# Shaping a nanobody against a DUF6916 domain

An arginine on one of the target's strands was a hub of the starting interface, with nanobody side chains gathered around it and hydrogen bonds reaching its backbone. The target was a DUF6916 domain-containing protein from Geobacteraceae, possibly one domain of a longer chain. All structures and binding effects described here were computed, not measured.

Target sequence: MSEALTRSDFAGCLGSIFRVGPASDDQLELTLQQVSELTNCPGQESFSIILRGPAERLLQQGTYPFEHDRLGLQEIFIVPVARDKQGISYEAIFNRLVL

Starting nanobody (118 residues): QVQLVESGGGLVQAGGSLRLSCAASGSISSFDNYGWYRQAPGKQRDFLAVINDDGDTVYADSVKGRFTISRDNAKNTAYLQMNSLKVEDTAVYYCAAFYIDPTYKSYWGQGTQVTVSS

Here is the predicted structure of the unmutated complex.
């Protein structure tokens, strides 16, 4: 049984906050800015999300244990893909087998 | 349809420099960001740098101070200046172009090989 989140789980949380970092006062807040449409191939589903963080603090590419009030603890691999004056955007891609 | 083409790769001695170019062609409405990434055989593709249309940049720690990303909006071209090259920098280097609005498709080049010899 998979505990992996679906596209719908993320779509229901648009605009919400994911937190990463030490449990005390160092946590970085990233806003769920977008959830892509689902892309289907035989036996596989794929979608992506965009998380938006502050401009002054870059998360290097990697997997982070994000905390979310509704979705719980989620290990998410993110890659920096954009920057503007207000923040840095990160993409995470989710692929799963559906047999 | 947009196409990205990298150039400027090749063989260089450790301590040397190379400048990579990424030319964007096709129906282009000016990308918000260009990025450079690399992948060595058997390894995960690594983020190197991103530059936005205002010239703001972010860099991976592994290349900060040695690599400089730039862009020429008139030419729809991004560059990666690589100095003080190390053998560990050997990889295929990929250019990518992104919009800040993620409903727009991102684009990737086919890559250019950089080989650093000792």
């Amino acid at each position: 049984m998979s505990e992996a989140l679906t596209r719908s789980d993320f779509a229901g949380c648009l605009g919400s906050i994911f937190r990463v970092g030490p449990a005390s006062d160092d946590q970085l807040e990233l806003t769920l800015q977008q959830v892509s449409e689902l892309t289907n191939c035989p036996g596989q589903e794929s979608f992506s999300i965009i998380l938006r963080g502050p401009a002054e603090r870059l998360l290097q590419q990697g997997t982070y244990p994000f905390e979310h009030d509704r979705l719980g603890l989620q290990e998410i691999f993110i890659v920096p893909v954009a920057r503007d004056k207000q923040g840095i955007s990160y993409e995470a891609i989710f692929n799963r087998l559906v047999l | 349809q947009v196409q990205l083409v990298e150039s400027g790769g090749g063989l260089v001695q450790a301590g040397g420099s190379l400048r990579l170019s990424c030319a964007a062609s096709g129906s282009i409405s000016s990308f918000d960001n260009y990025g450079w990434y690399r992948q060595a055989p058997g390894k995960q593709r690594d983020f190197l740098a991103v530059i936005n249309d205002d010239g703001d940049t972010v860099y991976a720690d592994s290349v900060k101070g040695r690599f400089t990303i730039s862009r020429d909006n008139a030419k729809n071209t991004a560059y990666l200046q690589m100095n003080s090259l190390k053998v560990e920098d050997t990889a295929v280097y990929y250019c990518a172009a992104f919009y800040i609005d993620p409903t727009y498709k991102s684009y990737w080049g086919q890559g250019t090989q950089v080989t650093v010899s000792s």

Residues are numbered sequentially along each chain, not by an antibody scheme. The arginine was the target's Arg83, on the strand that also carries Val79, Pro80, Val81 and Ala82. Each round mutated the best design so far and was compared with it.

## CDR3 beside the target's Val81 and Gln34

Round 1 introduced F98Y, and the computed call was much better binding. Tyr98 in CDR3 rested on the target's Val81, as phenylalanine had. Nearby, the binder's Ile100 and Tyr104 gained backbone hydrogen bonds to the target's Gln34, so the benefit may have come from a repositioned loop. F98Y was carried forward.

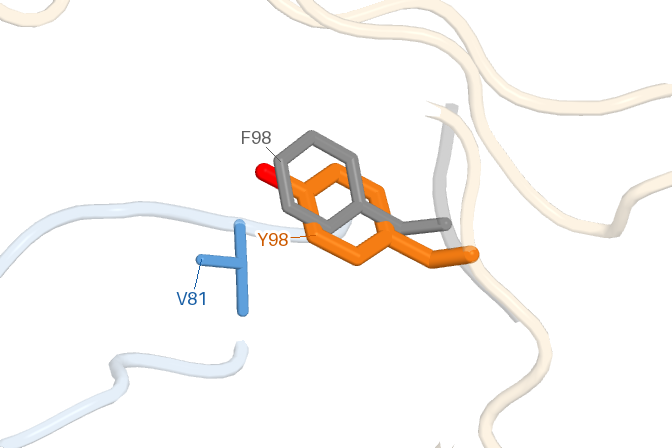
F98Y beside the target's Val81, with the old side chain gray, the new one orange and target residues blue. Each close-up shows one of several predicted models, with close polar atoms joined by dashes; the description keeps to bonds found in a majority of the models.

In round 2, the model suggested that T103R greatly hindered recognition. The binder's Thr103 had only grazed the target's Gln34, and arginine found no lasting partner. The binder's Pro102 settled against Gln34, but both recently gained backbone bonds disappeared, as did Tyr104's packing on the target's Ile50. The long, positive side chain may have unsettled the loop, and it was dropped.

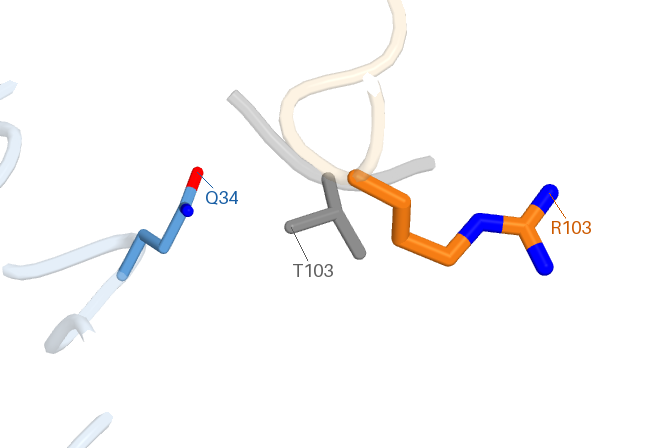
T103R near the target's Gln34.

## CDR1 and CDR2 around the target's Arg83

The round 3 variant, N52Q with V58Y, was predicted to be a far weaker binder. In CDR2, Asn52 had hydrogen-bonded to the target's Arg83 backbone, while Val58 nestled among the target's Leu58, Arg83 and Ile88. Both replacements were larger, so crowding was plausible, but the variant could not be placed reliably. It was discarded.

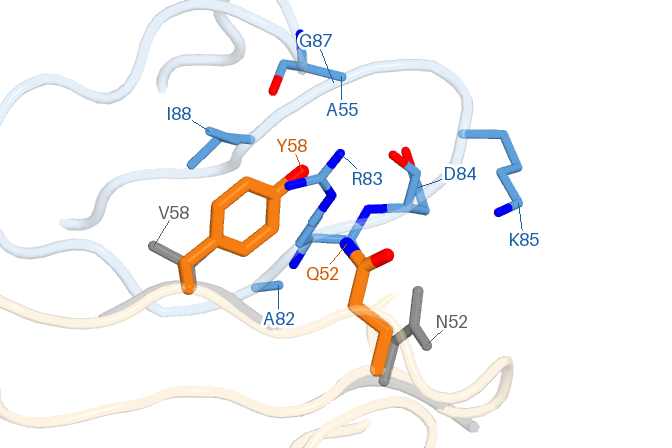
N52Q and V58Y laid onto the earlier pose, near target residues including Ala82, Arg83 and Ile88.

Round 4 paired N33K with T103A, which the model judged likely to be very detrimental. Asn33 in CDR1 had bonded to the target's Arg83 backbone, and the binder's Thr103 had been peripheral. Lysine might have been too long, or repelled by Arg83, but no trustworthy complex emerged to test this. Neither mutation was kept.

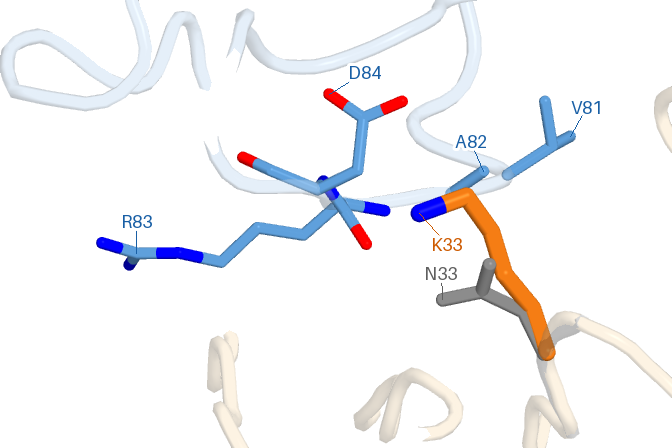
N33K laid onto the earlier pose, near the target's Val81, Ala82, Arg83 and Asp84.

When round 5 introduced V58L and S106K, binding was predicted to improve. The binder's Leu58 kept valine's partners, perhaps filling that largely hydrophobic patch better. Where Ser106 in CDR3 had made no stable contact, lysine formed a salt bridge with the target's Glu91, which also gained a hydrogen bond from the binder's Tyr104. The binder's Asn33 lost its bond to the target's Arg83, and its Val50 left the target's Ala82. Both mutations were carried forward, their shares of the gain unresolved.

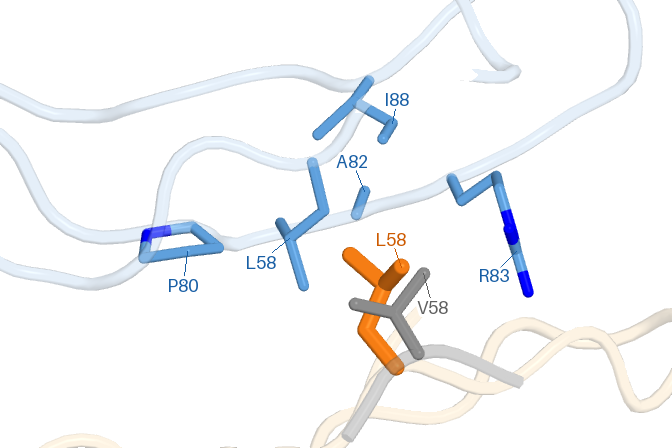
V58L among the target's Leu58, Pro80, Ala82, Arg83 and Ile88.

## The CDR3 tip and the central strand

For round 6, the model's guess was that N33H with Y104A sharply weakened binding. The binder's His33 regained packing on the target's Ala82 and a bond to the Arg83 backbone. Ala104, however, retained none of tyrosine's contacts with the target's Gln34, Ile50 and Glu91, and the binder's Ile100 also let go of Gln34. Losing the ring seemed the likelier cause, although it was not tested alone. The pair was rejected.

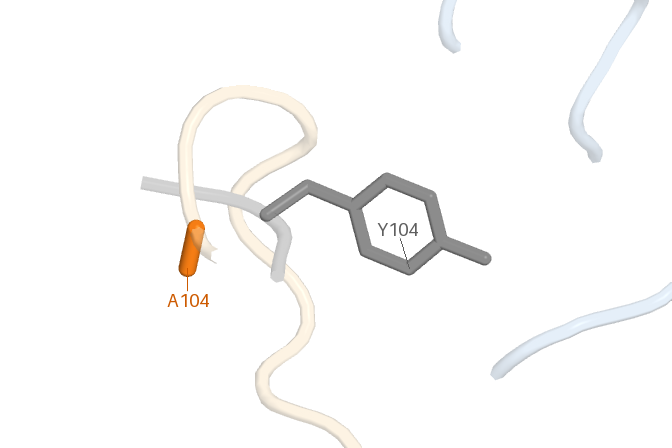
Y104A, with the old binder laid onto the new pose and no target residue close enough to draw.

Round 7 tried T103D, and the computed call was no real difference. Aspartate brushed the target's Gln34 just as threonine had, so a short acidic side chain appeared tolerable at this edge. Thr103 stayed.

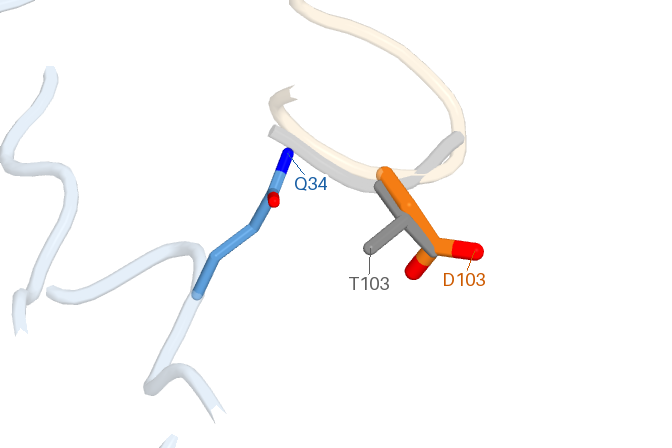
T103D near the target's Gln34.

In round 8, the model suggested that D56W with L58D severely hindered recognition. The binder's Asp56 had lain loosely by the target's Arg83 and Asp84, and its Leu58 had occupied the patch by the target's Ile88. Adding a bulky ring and putting a charge on that patch could each have been costly, but the pose was too uncertain to tell. Both were dropped.

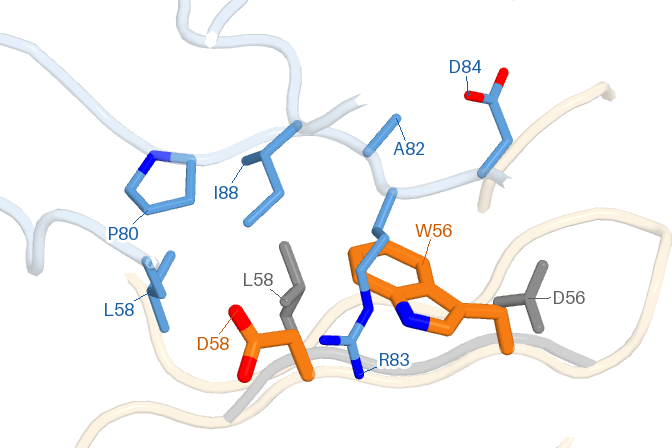
D56W and L58D laid onto the earlier pose, near target residues including Leu58, Arg83, Asp84 and Ile88.

The round 9 variant, N33S with Y98F, was predicted to be a stronger binder. The binder's Asn33 had been only loosely engaged, whereas serine packed on the target's Ala82 and hydrogen-bonded to the Val81 backbone. The binder's Tyr98 had by then been bonding to that backbone too; phenylalanine kept only the packing. Serine may thus have taken over the hydroxyl's role, making round 1's mutation dispensable. The binder's Asp101 also gained a salt bridge with the target's Arg52, and its Asn52 packed on the target's Arg83. Both mutations were carried forward.

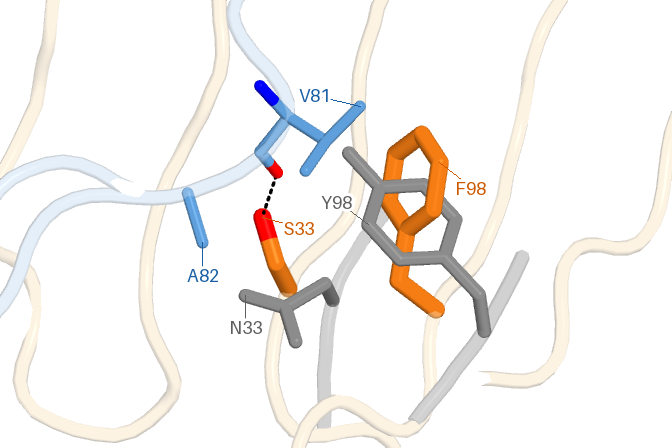
N33S and Y98F beside the target's Val81 and Ala82.

## CDR3 along the target's Glu91 and Gln34

In round 10, K106S was judged likely to be neutral for binding. The salt bridge to the target's Glu91 vanished, while the binder's Tyr59 gained a backbone bond to the target's Gln60. The bridge apparently mattered little here, hinting that V58L had contributed more in round 5. Lys106 was retained.

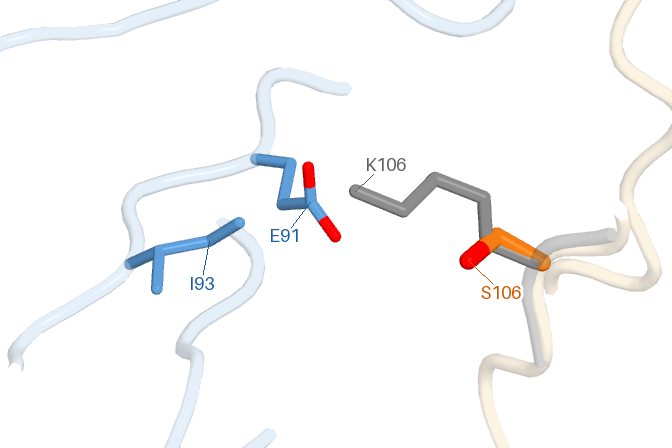
K106S near the target's Glu91 and Ile93.

With I100L and T103S introduced in round 11, binding was expected to stay about the same. The binder's Leu100 preserved the backbone bond to the target's Gln34 and the packing on Ala82, and Ser103 remained marginal. The binder's Asp101 lost its links to the target's Gln34 and Arg52, perhaps offset by a new bond from the binder's Asp56 to the target's Lys85 backbone. Neither mutation was adopted.

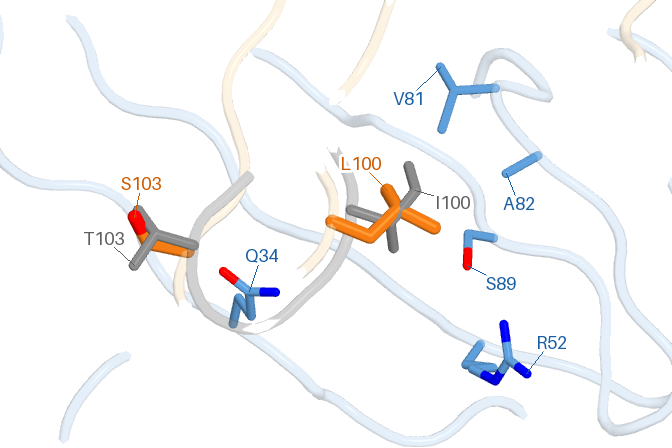
I100L and T103S near target residues including Gln34, Arg52 and Ala82.

The model's guess in round 12 was that T103I left binding essentially unchanged. Isoleucine, too, merely skimmed the target's Gln34. Modestly sized side chains, polar or not, seemed interchangeable here, so the best design so far stood.

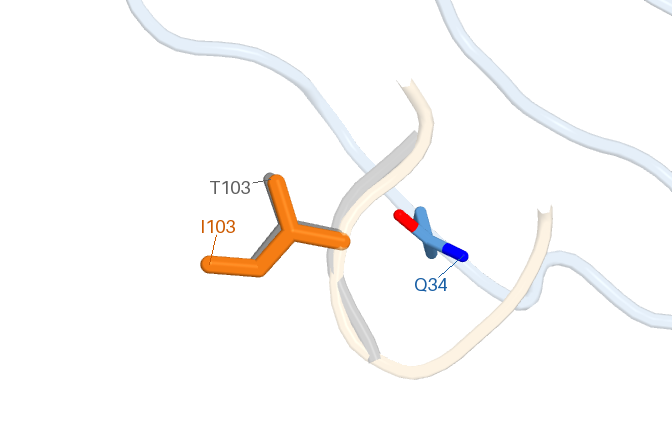
T103I near the target's Gln34.

## Side chains facing the target's Val81 to Ile88

Round 13 made S33G, and the computed call was much worse binding. Glycine lost serine's hold on the target's Val81 and Ala82. The binder's Tyr104 moved onto Val81, but its Tyr37 left the target's Val79 and its Asp101 released the target's Gln34 and Arg52. This single mutation suggested that the small polar side chain helped seat the wider interface. Ser33 stayed.

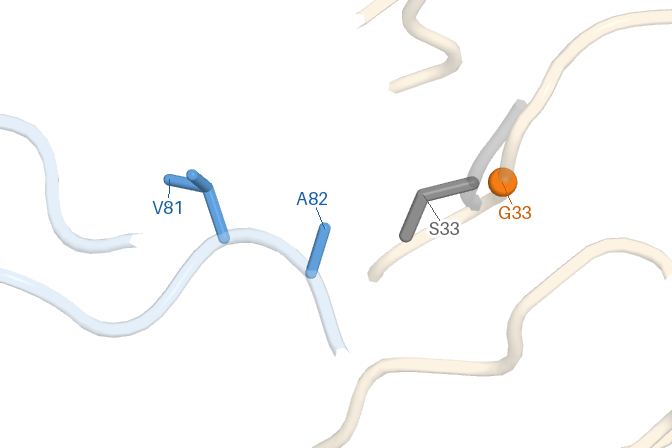
S33G beside the target's Val81 and Ala82.

In round 14, the model suggested that S33R with F98Q badly hindered recognition. Both original side chains had contacted the target's Val81. Arginine may have overfilled serine's place, and glutamine offered less nonpolar surface than a ring, but no dependable pose supported either explanation. The pair was discarded.

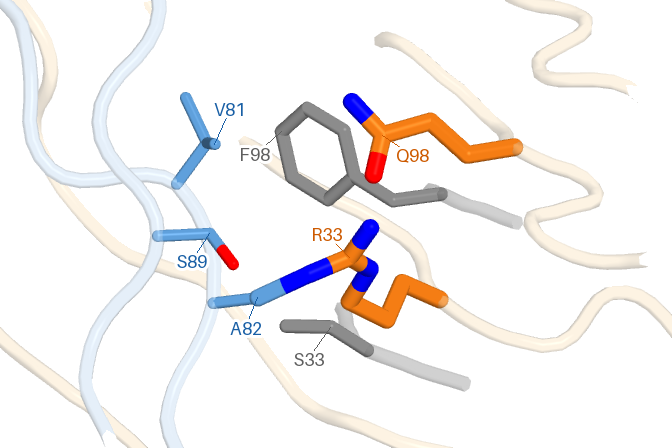
S33R and F98Q near the target's Val81, Ala82 and Ser89.

The round 15 variant, L58Y with P102L, was predicted to be a much weaker binder and could not be positioned with confidence. The binder's Pro102 had scarcely met the target's Gln34, though it may have stiffened CDR3. As in round 3, tyrosine might have been too large for the patch by the target's Ile88, but each time it had a companion mutation. Neither change was kept.

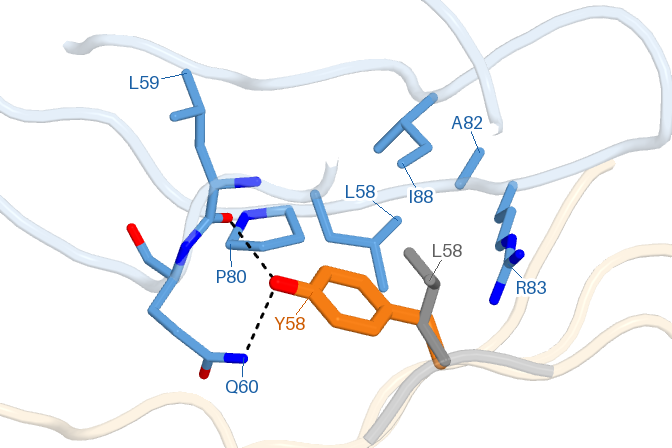
L58Y near target residues including Leu58, Arg83 and Ile88.

## Side chains and backbone in CDR2 and CDR3

Round 16 combined D56S and Y104P, judged likely to be strongly detrimental. The binder's Asp56 had by then formed a salt bridge with the target's Arg83, which serine traded for a bond to its backbone. The binder's Pro104 packed on the target's Gln34, Ser36 and Ile50 but lost tyrosine's hydrogen bonds to Gln34 and Glu91; proline has neither a backbone NH nor a hydroxyl. The binder's Ile100 and Asp101 also lost contacts. Either mutation could have been responsible, and both were dropped.

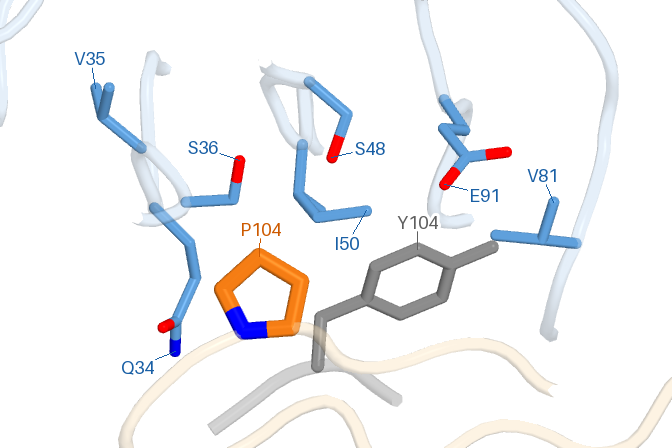
Y104P near target residues including Gln34, Ser36, Ile50 and Glu91.

When round 17 introduced T57A, binding was predicted to hold about steady. The binder's residue 57 bonded to the target's Arg83 through its own backbone, which alanine preserved. The binder's Asn52 slipped off Arg83 and its Asp101 neared the target's like-charged Asp84, without evident cost. Thr57 was retained.

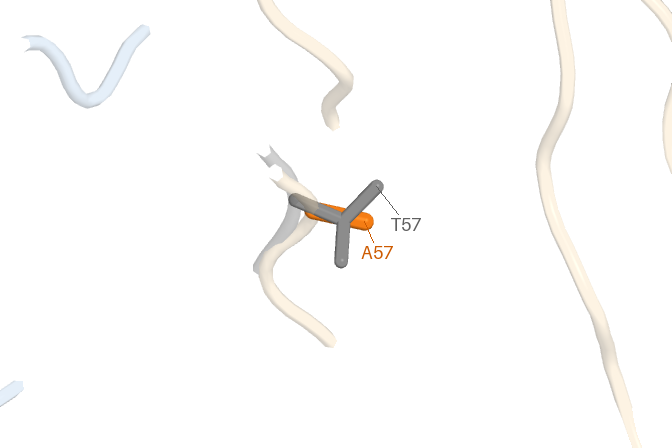
T57A, with no target residue close enough to draw.

For round 18, the model's guess was that Y59F left binding much as it was. Either ring only grazed the target's Leu58 and Gln60, so the hydroxyl seemed dispensable. The binder's Asp101 again approached the target's Asp84. The mutation was not adopted.

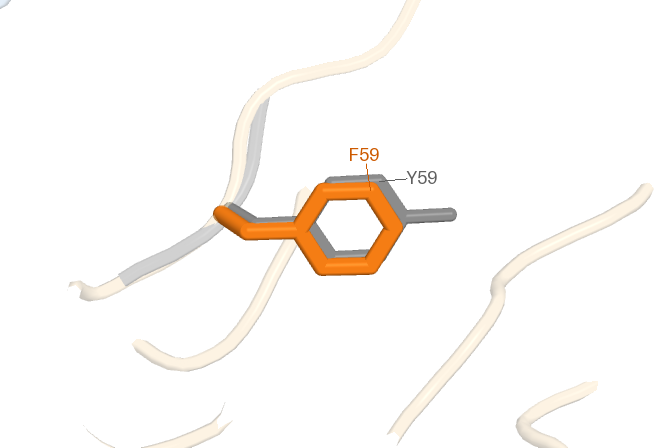
Y59F, with no target residue close enough to draw.

Round 19 paired P102D with Y104V, and the computed call was far worse binding. The binder's Asp102 lost proline's faint contact. Val104 kept the backbone bond to the target's Gln34 and the packing on Ile50 but no longer reached Glu91. The binder's Ile100 and Asp101 also released Gln34, suggesting a loosened loop for which neither mutation could be singled out. Both were rejected.

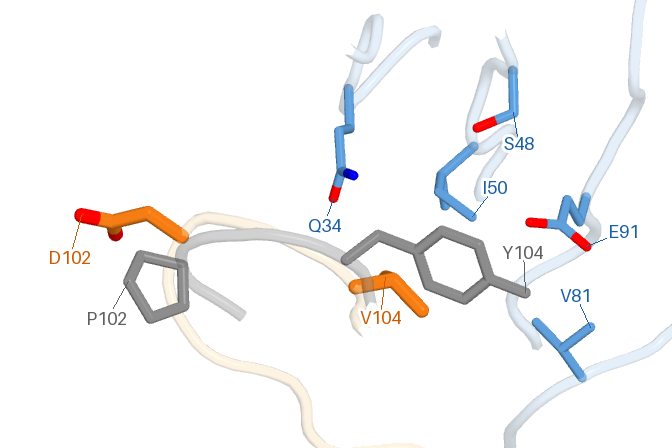
P102D and Y104V near target residues including Gln34, Ile50 and Glu91.

## What this target wants from a binder

The best design overall came from round 9 and differed from the start by N33S, V58L and S106K. It was predicted to bind far better than the starting nanobody, with a confidently modelled interface.

Final sequence: QVQLVESGGGLVQAGGSLRLSCAASGSISSFDSYGWYRQAPGKQRDFLAVINDDGDTLYADSVKGRFTISRDNAKNTAYLQMNSLKVEDTAVYYCAAFYIDPTYKKYWGQGTQVTVSS

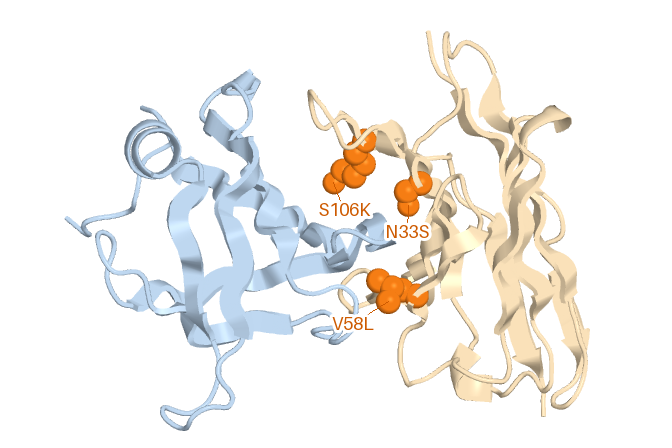
The final complex, with the target pale blue, the binder pale orange and side chains that differ from the start as orange spheres.

The predictions favored a small hydrogen-bonding side chain at binder position 33 and an aromatic ring at 98, both against the target's Val81. They favored a medium aliphatic residue at binder position 58, among the target's Leu58, Arg83 and Ile88, and a tyrosine at 104 spanning the target's Gln34, Ile50 and Glu91. The binder's Asp56 and Asp101 complemented the target's Arg83 and Arg52, though their own contributions were not isolated. The framework's Tyr37, Gln44, Arg45, Phe47 and Asp61, never mutated, covered the target's Gln60, Gln61, Phe77, Val79 and Pro80.

Binder positions 57, 59, 100, 103 and 106 tolerated modest changes. The clearest things to avoid were glycine at 33 and arginine at 103. On the weaker evidence of paired mutations, the predictions also disfavored long basic residues at 33, tyrosine or aspartate at 58, and replacing Pro102 or Tyr104.